Shaping a minibinder against a DJ-1/PfpI family protein

Our starting design is an 87-residue minibinder that lays a three-stranded sheet against its target, a DJ-1/PfpI family protein from Gammaproteobacteria.

The target sequence, possibly a single domain: MKTILIIAPEGGMLLEATGIADIFTRANQLRPADAPEPHYQVTLATTQPHHVIHGASGFKLLAEHRLCDLAPHTPFDTIMVTGRGLTEEEGDQVAQWLSQAAPYARRVVSVCGGALLLTQAG

The starting binder: SDEWKKAARELIAQLPEEPREAAEEALALVEEQEESEKANPLPDDEDGDGEFIVAGFAEKGNYAVLIVVIVESDGTILVLIEVYVIN

Co-folded model of the target and the binder:
Amino acid sequence: MKTILIIAPEGGMLLEATGIADIFTRANQLRPADAPEPHYQVTLATTQPHHVIHGASGFKLLAEHRLCDLAPHTPFDTIMVTGRGLTEEEGDQVAQWLSQAAPYARRVVSVCGGALLLTQAG
Amino acid sequence: SDEWKKAARELIAQLPEEPREAAEEALALVEEQEESEKANPLPDDEDGDGEFIVAGFAEKGNYAVLIVVIVESDGTILVLIEVYVIN
């Protein structure tokens, strides 16, 4: 089983986070019937000090985690950073957390191709 | 290797014309991510031997496209594409 952490920004496009979760749900369904457990377990973290992510659309998501609560040594297989609309402050917060967390994760992925992630994580 | 790239391009070619440009931008982001990871391989053997998960999300015109590529050591290659109408 591979654990996937999605980090989503405040005020961004919620489709990035929900679309990734749905893709991993589909990937689990495509596994052979002889696989006894889901291959991927997806969880959502917010950058905010509360569990609600407000989308630019006005919709809201409930994040299981706040990034401020996640110990960086928490073992995720893949950390996926979403949102082209990270503020500089959000980007700095995420980059600082990732600089500590990246050694414990197998992969760190920027979904929107943000140079911040690639520069600071590796 | 490049089997996932061929599969991804074949899937994009099957899309209607309108979302195709956004899909090609999303694929370019996936390719950049995969190339960046090859240039900076992580210290374990899984990242260095062709196992990876990469993703790209792009918006163009009235469409958003998310591509996720999953390559696993057991020979599994999954290319998953979601297309959204956003305007």

The binder's first strand runs alongside the target's V111, pairing backbones through F57. Its other strands cover the helical face bearing the target's I20, I23 and F24. From a loop, binder E51 reaches the target's K2 and R106, while Q33, on the binder's second helix, hydrogen bonds to the backbone of target S110.

All structures and outcomes here are computed, so better and worse refer to predictions, not measured affinities.

We begin with S36F and E82K, which make for a better predicted binder and are carried forward. On the third strand, binder E82 sat near the target's D22, like charge against like charge. Lysine plausibly relieves that repulsion while still touching target I23. The binder's helical position 36 has no steady contact before or after in this comparison, though we cannot separate the edits.

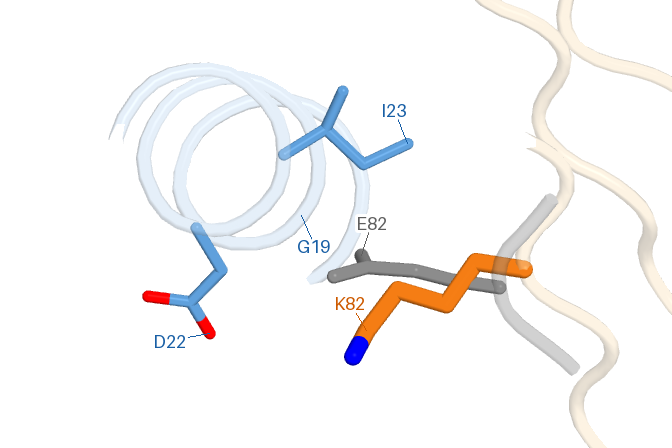
E82K beside target G19, D22 and I23, with the old side chain gray, the new one orange and target residues blue. The close-ups each come from a single predicted structure, whose polar contacts are dashed; the text counts only contacts that most of the models share.

Next come E51Y and E59I. This variant's predicted affinity decreases, so we drop it. The binder's tyrosine lies against target K2 and R106 and hydrogen bonds to D77, but cannot form glutamate's salt bridges, a likely cost beside such basic residues. On the first strand, isoleucine keeps contact with target M13 and gives up a salt bridge to R84.

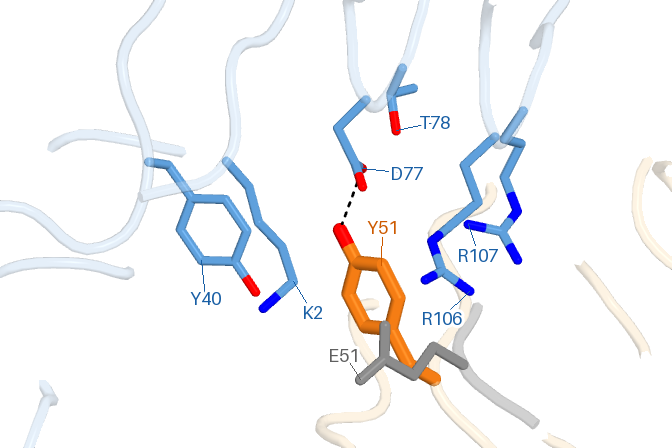
E51Y among target K2, D77, R106 and R107.

Compared with the best design so far, the candidate carrying D44N and D45N shows a predicted gain in affinity, and we keep both. These binder loop aspartates hardly engaged the target. Now N44 hydrogen bonds to the backbone of target P103 and Y104, N45 to R106, and both rest against R106. An amide can donate hydrogen bonds where a carboxylate cannot, which may suit this exposed backbone.

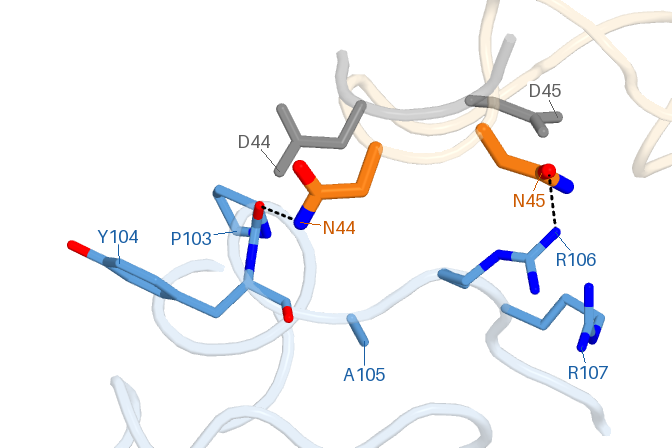
D44N and D45N near target P103, Y104 and R106.

V68K with L80E makes for a far worse predicted binder, and is discarded. No reliable bound structure emerges, so we can only reason from the old contacts. Binder V68 touched target I23, and binder L80 touched I23 and A27. Burying charges against that nonpolar helical face is probably costly.

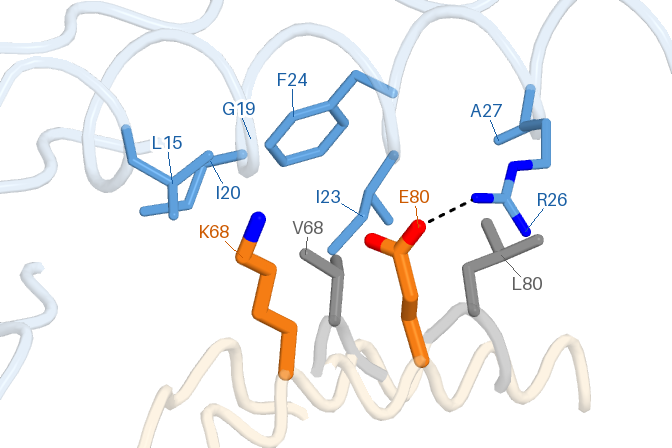
V68K and L80E with target I20, I23, F24 and A27.

With V54A and E59R, both on the first strand, computed affinity increases, and this becomes the best design so far. Binder position 54 only grazes target M80 and V109 either way. R59 stays on target M13 but loses the salt bridge to R84, while binder E51 gains one to target R107. That might compensate, but the contacts at the edited positions do not explain the improvement.

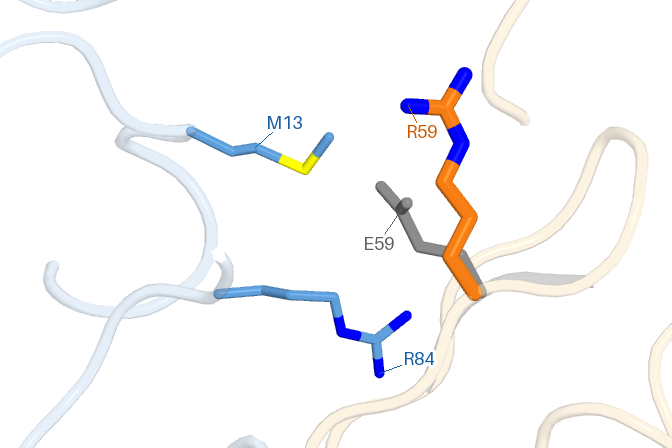
E59R beside target M13 and R84.

The candidate with Q33E and Y84W shows a predicted loss of affinity and is set aside. Binder Q33 hydrogen bonded to the backbone of target V108 and S110; glutamate keeps only the S110 bond, perhaps because it lacks the amide's donor. On the third strand, tryptophan retains the contact with target L15 and adds G19.

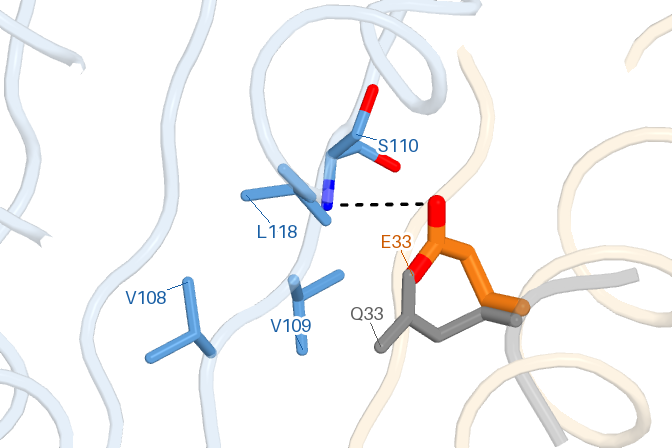
Q33E against target V108, V109 and S110.

E51S with A54V makes for a weaker binder in the prediction, so neither stays. Binder E51 formed salt bridges with target K2, R106 and R107, whereas short, neutral serine manages just a hydrogen bond to R107. The restored valine scarcely reaches target V109, leaving the lost charge pairing as the likelier cause.

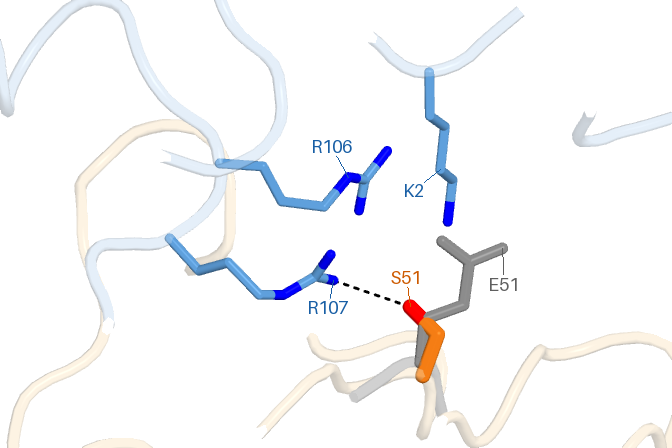
E51S with target K2, R106 and R107.

For A55N and L80T, predicted affinity falls sharply, and we move on without them. The complex cannot be modelled with confidence. Binder A55 nestled against target M80 and V111, and binder L80 covered I23 and A27. Asparagine may be too large and polar for its site, and threonine may cover too little of the helix.

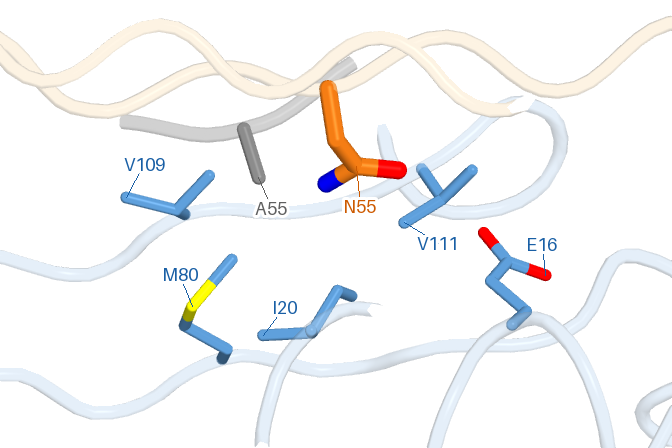
A55N near target I20, M80 and V111.

Y84L and I86F bring a predicted loss of affinity relative to the best design so far, and are left behind. Leucine touches target L15, as the binder's tyrosine did. Near the binder's end, phenylalanine trades a glancing contact with target L15 for packing on M13. Those changes explain little, though binder E51 also loses its salt bridge to target R107.

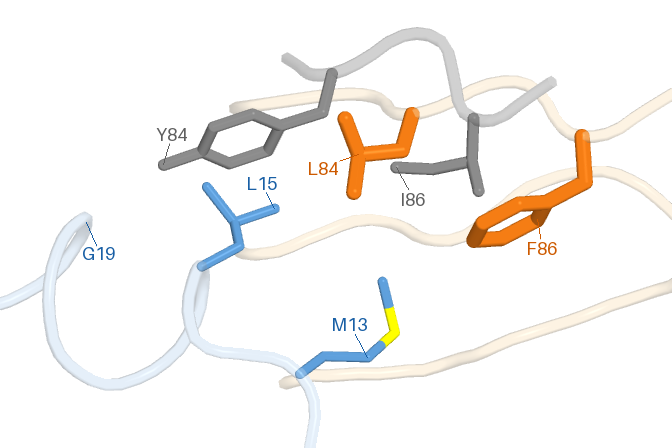
Y84L and I86F with target M13, L15 and G19.

L29I with F52K makes for an essentially unchanged predicted binder, so the best design so far stands. Either leucine or isoleucine on the binder's second helix rests against target C112. Position 52, on its first strand, only brushes target R107 with either side chain, which may explain why so different a residue is tolerated.

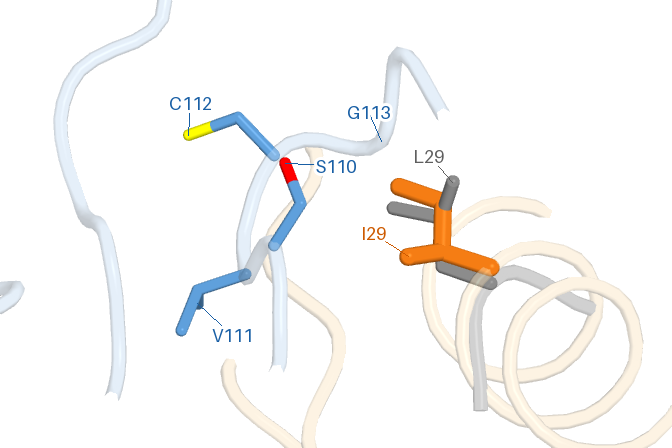
L29I beside target V111 and C112.

With A55V and V68I, predicted affinity drops steeply, and both are rejected. Binder V55 keeps target M80 and V111 and adds I20, while binder I68 touches target I23 and F24, as valine did. So more contact need not help. My inference is crowding, with rigid, branched side chains adding bulk where the sheet already fits closely.

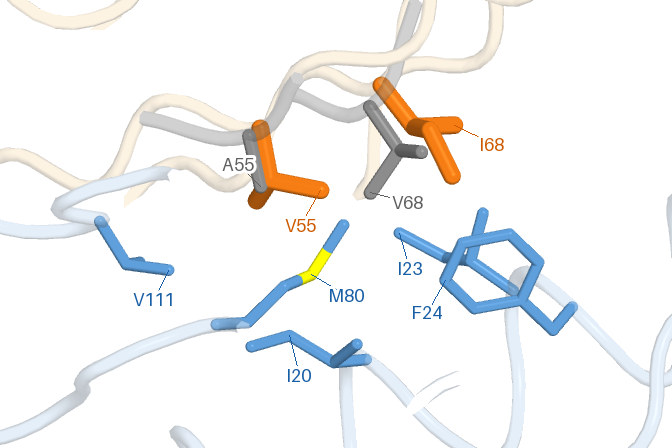
A55V and V68I among target I20, I23, F24, M80 and V111.

The candidate carrying D74S and K82I shows a large predicted loss of affinity and goes no further. In a binder loop, serine abandons aspartate's salt bridge to target R31 and meets the target's E37 instead. Isoleucine shifts from target G19 and I23 to L15, and removes the positive charge near D22. Either loss of charge could matter.

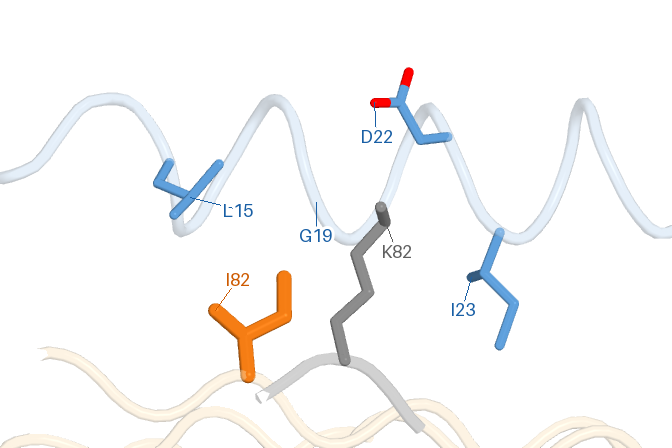
K82I with target L15, G19, D22 and I23.

G56W with E72D makes for a much poorer predicted binder, without a trustworthy bound structure, and we discard it. Binder G56 lay just beside target V111, where tryptophan might disrupt the strand pairing. Binder E72, on the second strand, formed a salt bridge with target K2 and a hydrogen bond with Y40; aspartate may be too short for these.

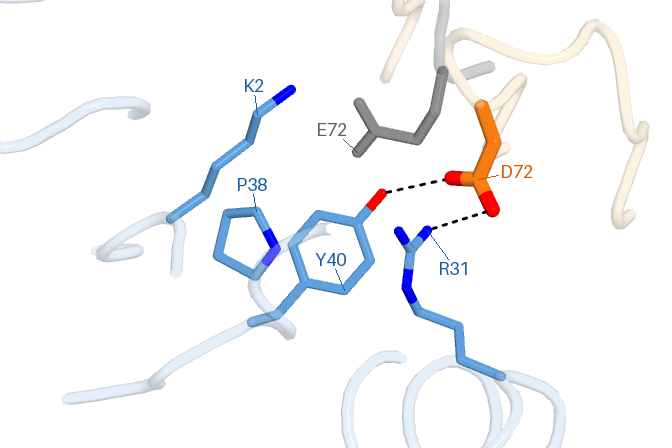
E72D near target K2, P38 and Y40.

The D49L and E72K variant's computed affinity decreases, so it is not kept. In the binder's loop, leucine loses the salt bridge to target R106 and finds no steady partner. Lysine leaves target K2, P38 and Y40, hydrogen bonding to the backbone of A27 instead. Both edits remove an acid facing a basic residue, which plausibly accounts for the decline.

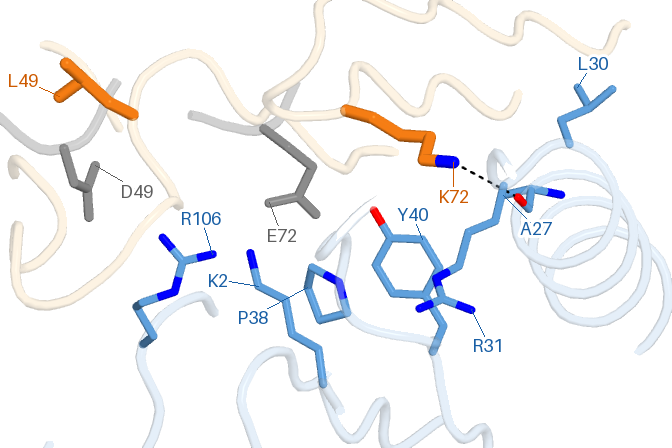
E72K and D49L with target K2, A27, Y40 and R106.

Against the best design so far, Q33E with L42M shows a predicted loss of affinity, and is dropped. Binder E33 again lacks the hydrogen bond to the backbone of target V108. In the loop, methionine keeps leucine's contact with target A102 but exchanges R107 for R106. The recurring lost bond is a suspect, though methionine could contribute.

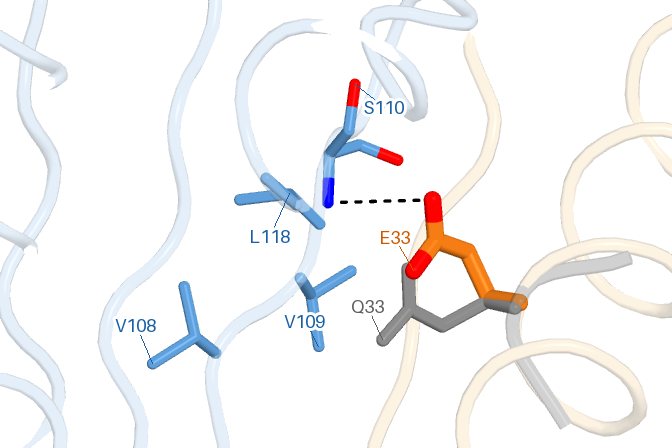
Q33E beside target V108, V109 and S110.

E51P with D74E makes for a far worse predicted binder, and neither is retained. The binder's proline makes backbone hydrogen bonds to target R106 and R107, but the salt bridges at that position vanish. Binder E74 loses target R31 and lands near the target's acidic E37. Apparently, keeping a charge is not enough if a longer side chain misplaces it.

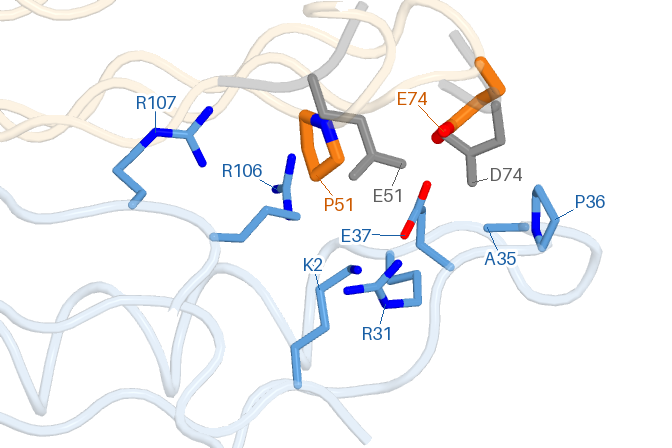
E51P and D74E with target K2, R31, E37, R106 and R107.

For E17P and Q33E, predicted affinity decreases, and we keep neither. Binder loop position 17 has no steady target contact either way, while E33 once more misses the backbone of target V108. This points more directly at the lost glutamine, although proline could affect the binder's own fold.

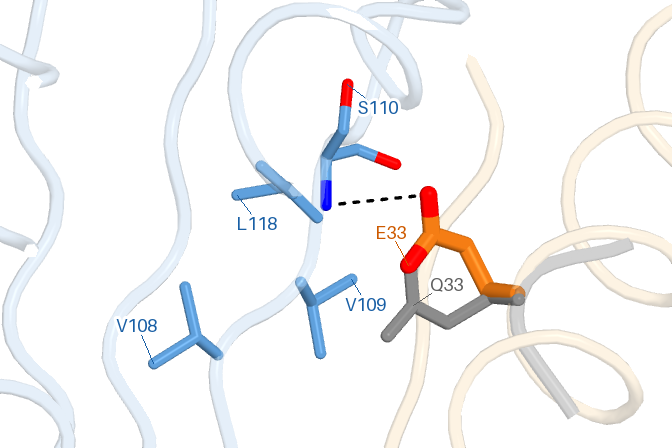
Q33E with target V108, S110 and L118.

The candidate with Q33I and E51D shows a severe predicted loss of affinity and is rejected. The binder's aspartate preserves the salt bridges to target K2, R106 and R107. Isoleucine still touches target V109 but cannot hydrogen bond to the backbone of V108 or S110. That looks like the main damage, though the shorter acid may share the blame.

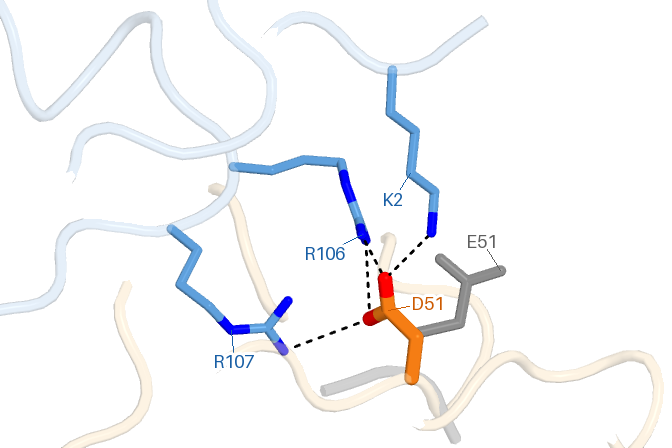
E51D among target K2, R106 and R107.

V68M with Y84W makes for a binder predicted to be about as strong, so we stay with the best design so far. The binder's methionine keeps target I23 and F24 and adds I20, its flexibility perhaps accommodating the extra bulk. Tryptophan covers target L15, as tyrosine did. Its tolerance here suggests that Q33E caused the decline when those two edits came together.

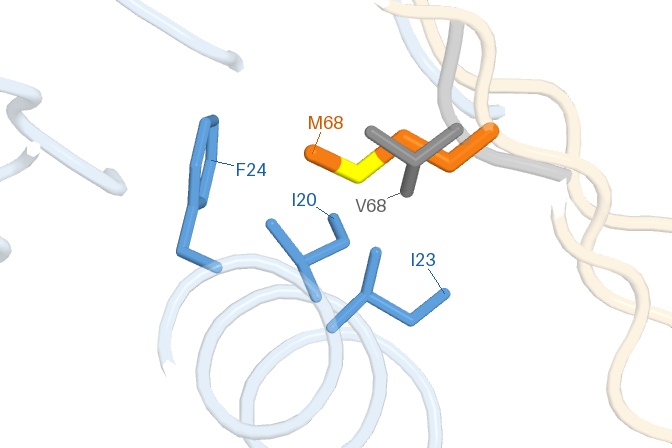
V68M against target I20, I23 and F24.

The best design overall carries S36F, D44N, D45N, V54A, E59R and E82K, and is predicted to bind far better than the start. Its interface is modelled with confidence, and here binder F36 does rest against target L118.

Its sequence: SDEWKKAARELIAQLPEEPREAAEEALALVEEQEEFEKANPLPNNEDGDGEFIAAGFARKGNYAVLIVVIVESDGTILVLIKVYVIN

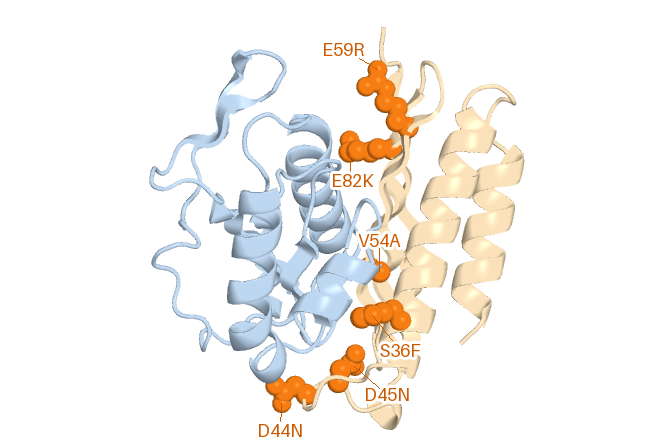
The whole final complex, with the target pale blue, the binder pale orange and side chains that differ from the start as orange spheres.

So what does this target want? Bearing in mind that edits came in pairs, the predictions favor a snug nonpolar core. Binder I53, L66, V68, I70, L78 and L80 cover the target helix from G19 to A27, while small A55 and G56 accompany F57 along target V111. Position 84 can offer target L15 either tyrosine or tryptophan.

Around that core, they favor specific polar partners: glutamine at binder position 33 for the backbone of target V108 and S110, and asparagines at 44 and 45 for the stretch from target P103 to R106. They favor binder acids D49, E51 and E72 facing the target's K2, R106 and R107, binder D74 facing target R31, and lysine at 82 near target D22.

The predictions argue against charged or polar residues at binder positions 68 and 80, extra bulk at 55 or 56, and replacing Q33. Even changing the length of a well-placed acid looks risky.